How does a small protein hold on to a surface where charged and greasy side chains sit side by side? Burying the greasy ones helps, but a charge stripped of water needs a new partner. Our target, the UPF0260 protein DFR28_101647 from Gammaproteobacteria, poses this problem with an exposed strand, an acidic helix and loops of mixed character.

Here is the target: MNNSTPYWETKSLFEMSLQEWESLCDGCAKCCLSQLQDDETEQLVFTDVACDLLDDNTCRCTDYENRSVRVPRCVTMTPDNVHEAAEFAPPSCAYRLVLQGQPLADWHHLVSGSVATVHERGKSVRHRVRFEREVDEDSLQDYIVEWPAEAS

And here is our starting minibinder, 90 residues long: NEAELELEMPFETASRVRMHALKLIRSVDVEKSPDDEEEAKKAIRERYGDRIKEFGLNDKEVRVFLMNAHVYMKVALMFKSHGGKLRLRR

Predicted complex (target, then binder):
Amino acid sequence: MNNSTPYWETKSLFEMSLQEWESLCDGCAKCCLSQLQDDETEQLVFTDVACDLLDDNTCRCTDYENRSVRVPRCVTMTPDNVHEAAEFAPPSCAYRLVLQGQPLADWHHLVSGSVATVHERGKSVRHRVRFEREVDEDSLQDYIVEWPAEAS
Amino acid sequence: NEAELELEMPFETASRVRMHALKLIRSVDVEKSPDDEEEAKKAIRERYGDRIKEFGLNDKEVRVFLMNAHVYMKVALMFKSHGGKLRLRR
Repeated sequence: MNNSTPYWETKSLFEMSLQEWESLCDGCAKCCLSQLQDDETEQLVFTDVACDLLDDNTCRCTDYENRSVRVPRCVTMTPDNVHEAAEFAPPSCAYRLVLQGQPLADWHHLVSGSVATVHERGKSVRHRVRFEREVDEDSLQDYIVEWPAEAS
Repeated sequence: NEAELELEMPFETASRVRMHALKLIRSVDVEKSPDDEEEAKKAIRERYGDRIKEFGLNDKEVRVFLMNAHVYMKVALMFKSHGGKLRLRR
């Protein structure tokens, strides 16, 4: 008997195995971008300035094992922090969508069957960033960009 | 929309257009801007059109320019209104 209901529609994030959890990441790499927050309104904006550890071709961290030690501001989505951490993720982030009871995007590799669609559809940061080593931290407001809305 | 149009440009082209928009906004005394994005872009085009033409942008580049000018104008007004309190979050 074929059970066609996907795990991300039937399990809570806390019920997922590590493999299931890690498979939810869409590989967009927007979580590796510097973000700025307005002190008064708490509104968040993204930049096009990426963590120095990001490989902007693969959209993967080049030192995943040590990322939190080498980059103290790195926030890894875990079951323990996901409710807070998802608020700093883009609207299209799979962890955010699952928390909201929303479907994964049609370009997500678990839906499309291909890890390439996130890049082919222009939903990742691939080749669209500069790196922290190139930018003075006090100048980050000069690198604010509007990334396209993913949910619509 | 203009964010998607920007992504269709080569990154170097998009970056240069964005830099021109930043240069314009830094050179002017920003006092207020309409909250509505389309009205804000229209006001920028009307007020600074001659200076915008000096950058030699094609029609698509002007649209991306105006989107970015609007973004940087909002940032400039934020600094003016409450002391420039954008904090690095990530």

Every structure and binding outcome here is computed, and nothing has been measured.

The binder's first two helices face target Arg128 to Arg130 and Asp142. Its fourth helix lies near target Glu146 and Asp38, and its tail pairs with the target backbone from Gln35 to Asp39. Each step starts from the best design so far.

## Step 1: Position 11

We change binder Phe11 to Leu, and against the starting design the variant ranks far lower for predicted binding. The ring in helix 2 rests on target Arg128, Val129 and Arg130, while leucine reaches only Arg128. A broad, flat face probably covers this stretch better. We keep Phe11.

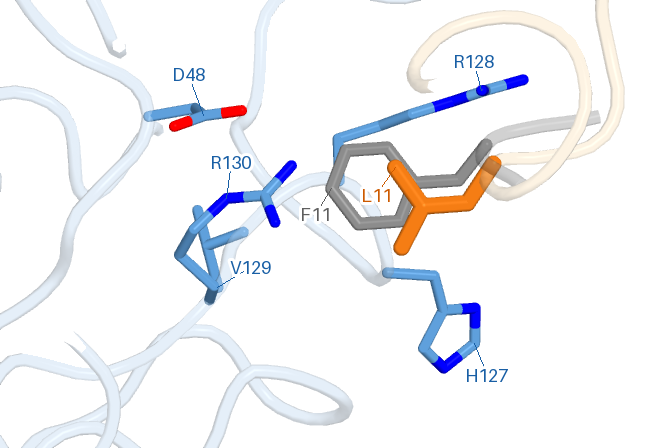
Phe11 to Leu near target Arg128, Val129 and Arg130, with the old side chain gray, the new one orange and target residues blue. Each close-up shows one of several predicted models, with close polar atoms joined by dashes; the text follows the consensus of the predictions, so the two can differ.

## Step 2: Position 7

With binder Leu7 to Gln, predicted affinity falls sharply. Leu7, in helix 1, lies against target Arg128, and the variant cannot be placed reliably. Arginine has a hydrocarbon stem, which may prefer a nonpolar neighbor to an amide. Leu7 stays.

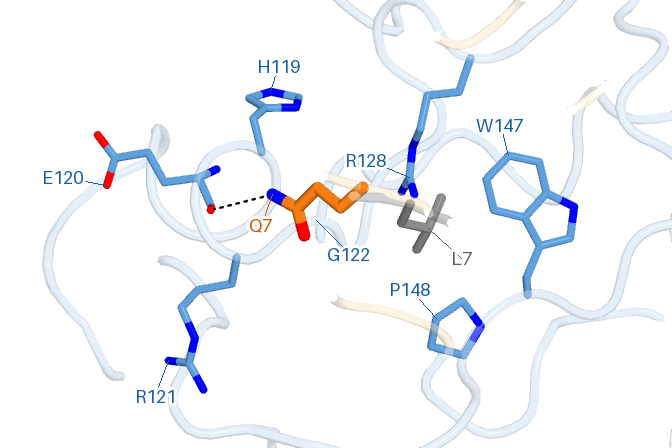
Leu7 to Gln near target Gly122, Arg128 and Trp147.

## Step 3: Position 85

If we change binder Lys85 to Tyr, binding is expected to be comparable. This loop residue hydrogen-bonds to target Asp39 backbone to backbone, which tyrosine does too. The ring adds contact with Asp39, but several contacts farther along the tail disappear. We stay with Lys85.

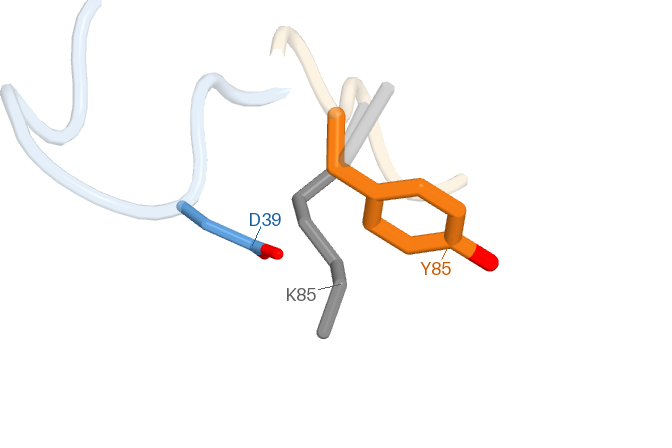
Lys85 to Tyr beside target Asp39.

## Step 4: Positions 7 and 9

Combine binder Leu7 to Gln with Met9 to Tyr, and the complex is predicted to be much weaker. Both original residues meet target Arg128, Met9 through its backbone, and the variant has no trustworthy placement. Gln7 already does this alone, so we learn only that Tyr9 fails to rescue it. Neither is kept.

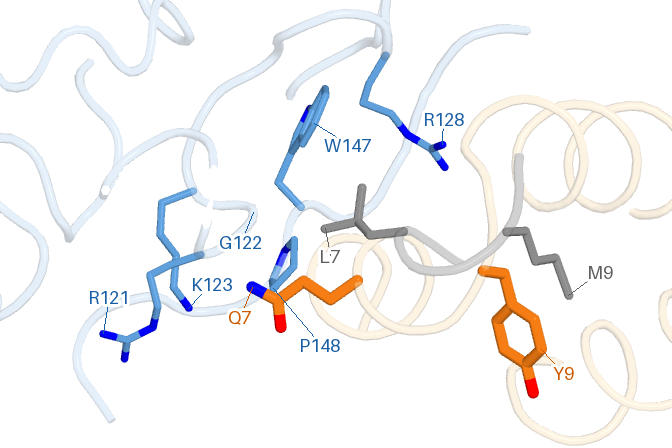
Leu7 to Gln and Met9 to Tyr, laid onto the earlier pose near target Arg128 and Trp147.

## Step 5: Positions 22 and 88

Binder Leu22 to Glu with Leu88 to Asn ranks far below the best design so far in predicted binding. Leu22 touches target Asp142, and Leu88, on the binder's strand, touches target Arg73 and Glu137. The new arrangement is uncertain. Glu22 could repel Asp142 and Asn88 could sacrifice nonpolar contact, but we cannot separate the two. Both leucines stay.

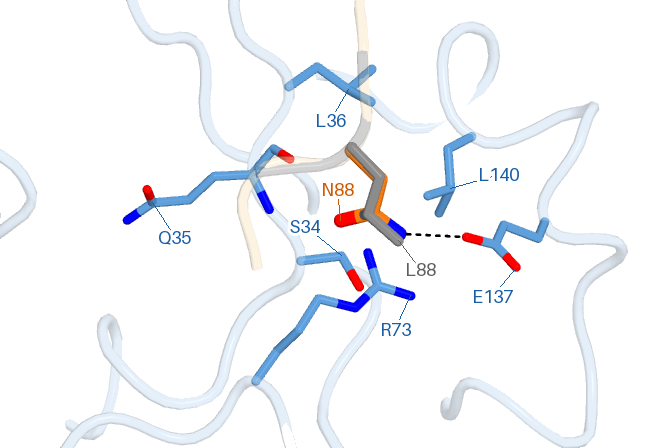
Leu88 to Asn near target Leu36, Arg73 and Glu137.

## Step 6: Position 18

For binder Arg18 to Ser, computed affinity drops steeply. From helix 2, arginine forms a salt bridge with target Asp48 and leans on Val145, despite the nearby positive charge of target Arg130. The variant finds no convincing fit, plausibly because serine has neither the reach nor the charge. Arg18 remains.

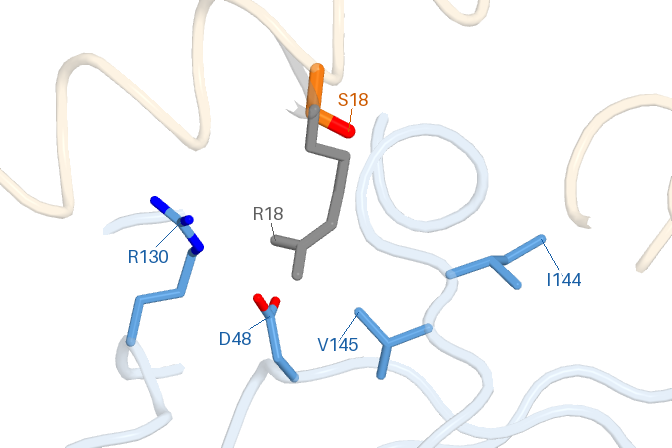
Arg18 to Ser near target Asp48, Arg130 and Val145.

## Step 7: Position 87

Change binder Arg87 to Val, and binding is predicted to be better. The backbone hydrogen bond to target Gln37 survives, side-chain contact with Asp39 goes, and binder Leu86 now touches Gln37. Valine branches at its beta carbon and favors strands, so it may steady the pairing. We carry Val87 forward.

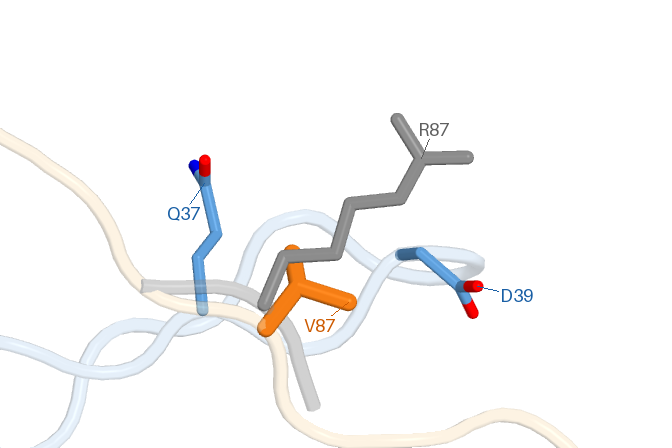
Arg87 to Val beside target Gln37 and Asp39.

## Step 8: Position 71

With binder Val71 to Phe, the complex is predicted to be tighter than the best design so far. From helix 4, valine reaches only target Glu146, whereas the ring also covers Ile144 and Val145. Binder Leu86 gains contact with Ile144 as well. Burying more of this greasy patch is the likely benefit, and Phe71 is adopted.

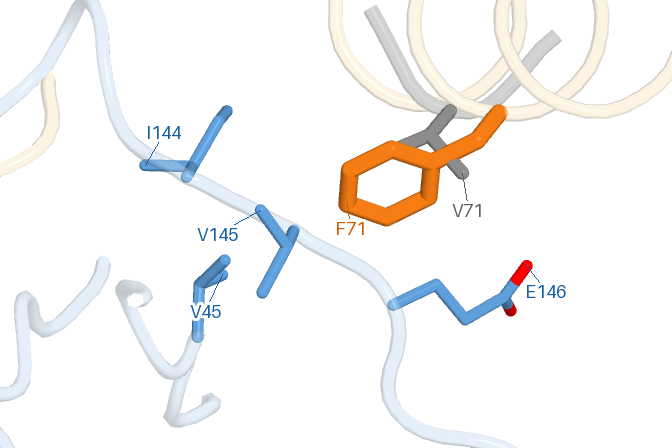
Val71 to Phe against target Ile144, Val145 and Glu146.

## Step 9: Position 3

Binder Ala3 to Gln ranks about level in predicted binding. Either side chain, near the start of helix 1, touches target Pro148, and the longer one finds no additional partner. We keep Ala3.

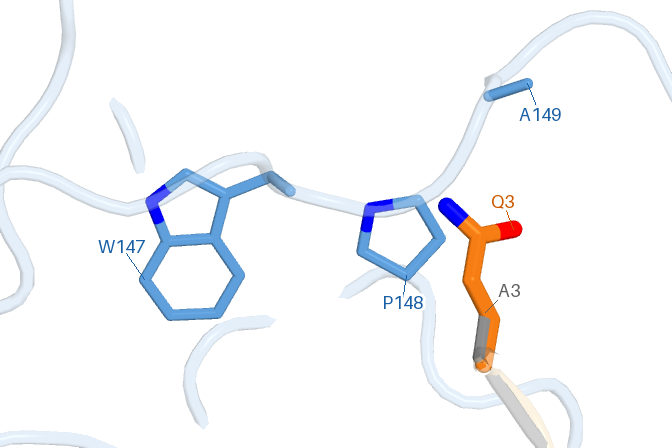
Ala3 to Gln beside target Pro148.

## Step 10: Positions 71 and 89

With binder Phe71 to Trp and Arg89 to Phe together, predicted affinity improves. Trp71 keeps the previous ring's contacts and adds target Val45. In the tail, Phe89 gives up a side-chain hydrogen bond to target Gln35 but retains the backbone one, and spreads from Gln35 and the target's Phe88 onto Leu36, Gln37 and Leu44. Wider nonpolar coverage may outweigh a lost salt bridge between binder Lys74 and target Glu146. Both go forward, though neither can claim the credit alone.

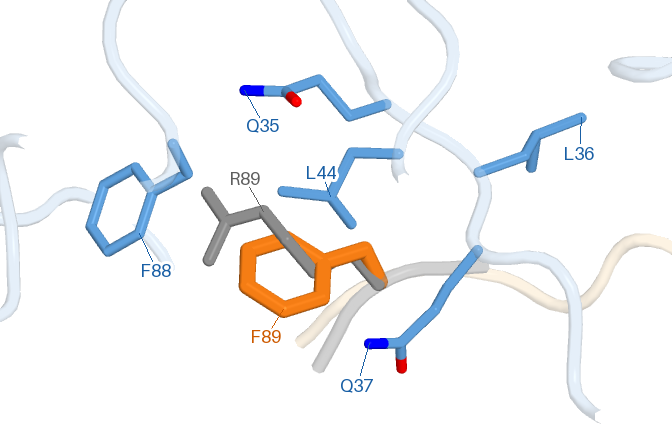
Arg89 to Phe among target Gln35, Leu36, Gln37, Leu44 and Phe88.

## Step 11: Positions 87 and 88

If we make binder Val87 to Asn and Leu88 to Asp, binding is expected to be far poorer. Asn87 holds the backbone bond to target Gln37 but loses the packing that valine now makes on Gln37 and Asp39. Asp88 puts a negative charge beside target Glu137, where leucine rested. Either could hurt, and we take neither.

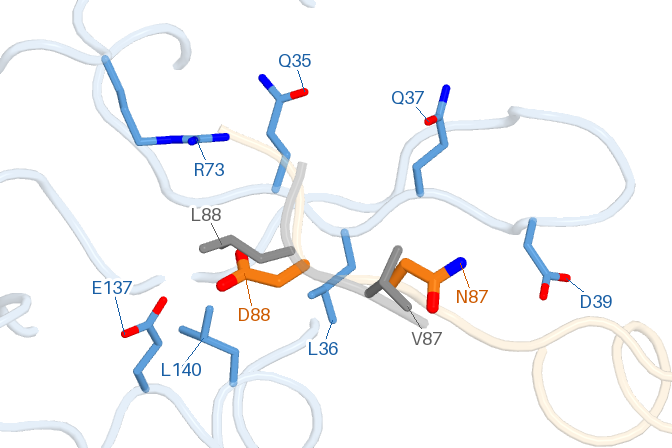
Val87 to Asn and Leu88 to Asp near target Gln37, Asp39 and Glu137.

## Step 12: Position 86

After binder Leu86 to Ile, the modelled complex is much weaker. This strand leucine spans target Leu36, Asp38 and Ile144, while isoleucine touches only Leu36. Binder His82 also loses its hydrogen bond to Asp38. The two side chains are isomers, so shape is the likely issue, with isoleucine branching too early to reach across. Leu86 stays.

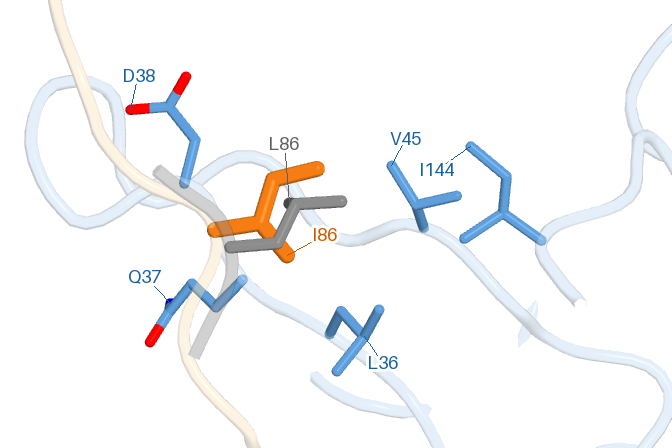
Leu86 to Ile near target Leu36, Asp38 and Ile144.

## Step 13: Position 90

Binder Arg90 to Phe ranks far lower for predicted binding. By now this terminal arginine only grazes target Arg73, yet the variant has no dependable bound position. The contacts do not explain so large an effect. We retain Arg90.

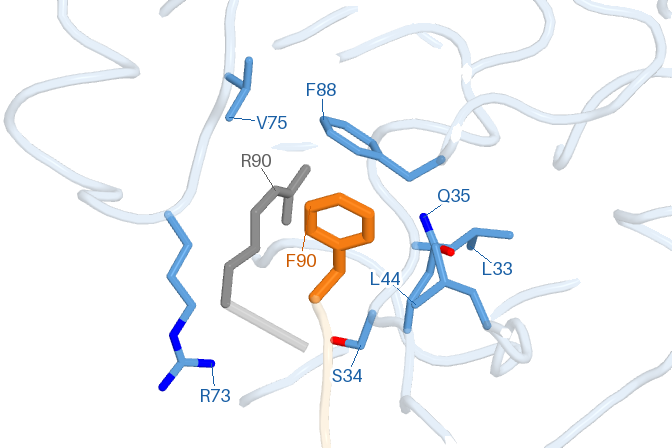
Arg90 to Phe, laid onto the earlier pose near target Gln35 and Arg73.

## Step 14: Positions 6 and 11

With binder Glu6 to Ser and Phe11 to Tyr, computed affinity is essentially unaltered. Glu6 hardly meets target Arg128, while Ser6 bonds to it through the backbone. Tyr11 preserves the ring's coverage of Arg128 to Arg130 and adds hydrogen bonds to target Asp48 and Arg130. Those bonds may merely replace bonds to water. The pair is not adopted.

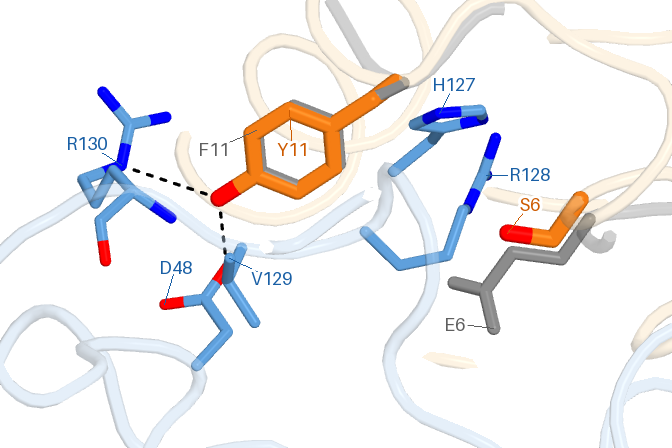
Phe11 to Tyr and Glu6 to Ser near target Asp48, Arg128, Val129 and Arg130.

## Step 15: Position 72

Change binder Tyr72 to Trp, and we expect far poorer binding. In helix 4, tyrosine lies against target Ile144 and hydrogen-bonds to its backbone, whereas tryptophan just brushes it. The salt bridge from binder Arg18 to target Asp48 vanishes too, suggesting that the bulkier ring shifts the interface. Tyr72 stays.

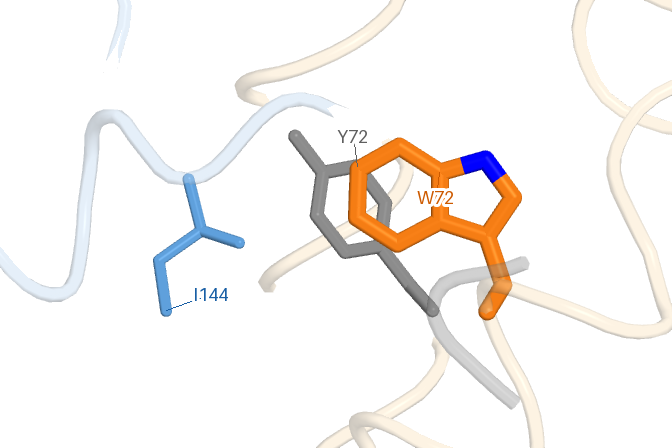
Tyr72 to Trp beside target Ile144.

## Step 16: Positions 18 and 19

With binder Arg18 to Lys and Met19 to Arg, the complex is predicted to be weaker. Lys18 still touches target Val145 but loses the Asp48 salt bridge and a hydrogen bond to the Asp142 backbone. Arg19 meets target Tyr143, where methionine only skimmed Asp142. Arginine's forked tip may matter at 18 beyond its charge, although the second replacement clouds that inference. We keep neither.

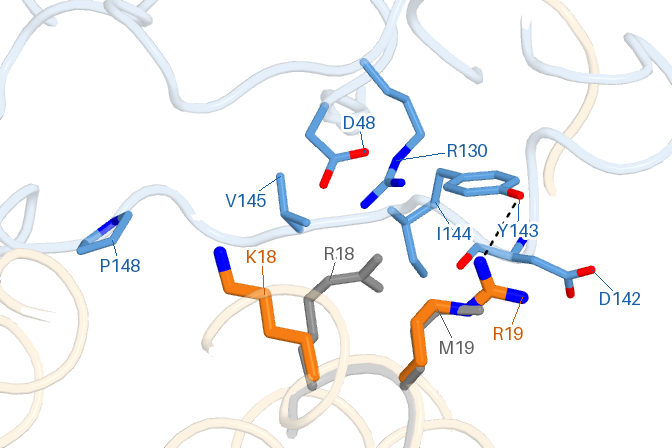
Arg18 to Lys and Met19 to Arg near target Asp48, Asp142, Tyr143 and Val145.

## Step 17: Position 86

Binder Leu86 to Phe ranks about even with the best design so far in predicted binding. Unlike isoleucine, the ring maintains contact with target Leu36, Asp38 and Ile144, and it adds Gln37 and Val45. Spanning the original three appears to be enough, and Leu86 remains.

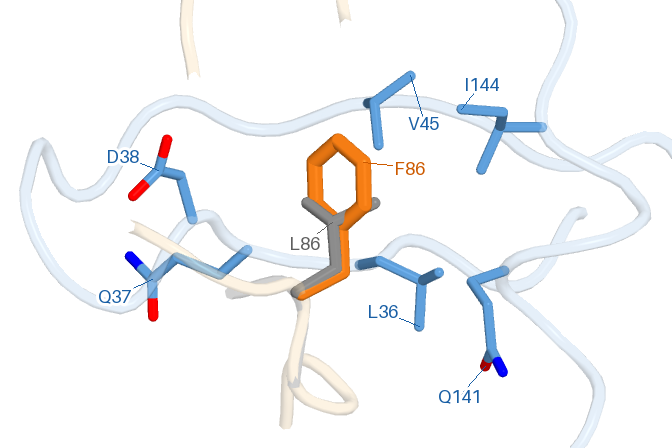
Leu86 to Phe among target Leu36, Asp38, Val45 and Ile144.

## What this target wants

The best design overall comes from step 10 and carries Val71 to Trp, Arg87 to Val and Arg89 to Phe. It has a confidently modelled interface and is predicted to bind far better than the start.

Here is its sequence: NEAELELEMPFETASRVRMHALKLIRSVDVEKSPDDEEEAKKAIRERYGDRIKEFGLNDKEVRVFLMNAHWYMKVALMFKSHGGKLVLFR

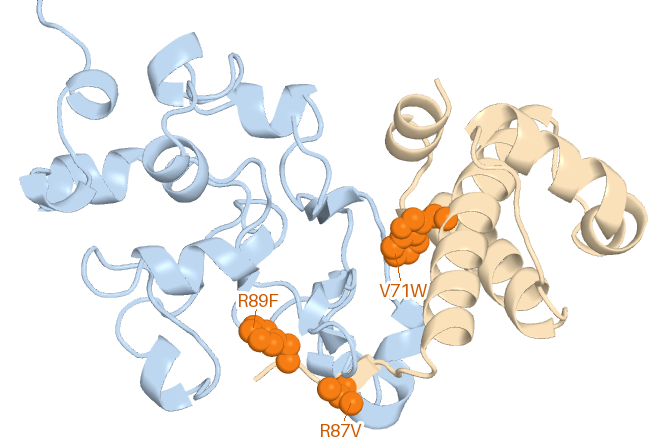
The final complex, with the target pale blue, the binder pale orange and side chains that differ from the start as orange spheres.

The predictions favor a binder tail that pairs with the target's backbone and presents nonpolar side chains: Leu or Phe at 86, Val at 87, Leu at 88 and, as tested alongside Trp71, Phe at 89. On helix 4, they favor a large aromatic at 71 over target Ile144 and Val145, with Tyr72 bonding to the backbone there. Against the target's Arg128 to Arg130 stretch, they favor Leu7 and an aromatic ring at 11, while binder Arg18 bridges to target Asp48.

They argue against making position 7 polar, shortening 18, or putting Leu at 11, Trp at 72, Ile at 86 or Phe at 90. Acids beside target Glu137 or Asp142 also look unwise, though those appear only in paired replacements. Extra contacts alone promise little here: the predictions favor covering the greasy patches while keeping the polar anchors in place.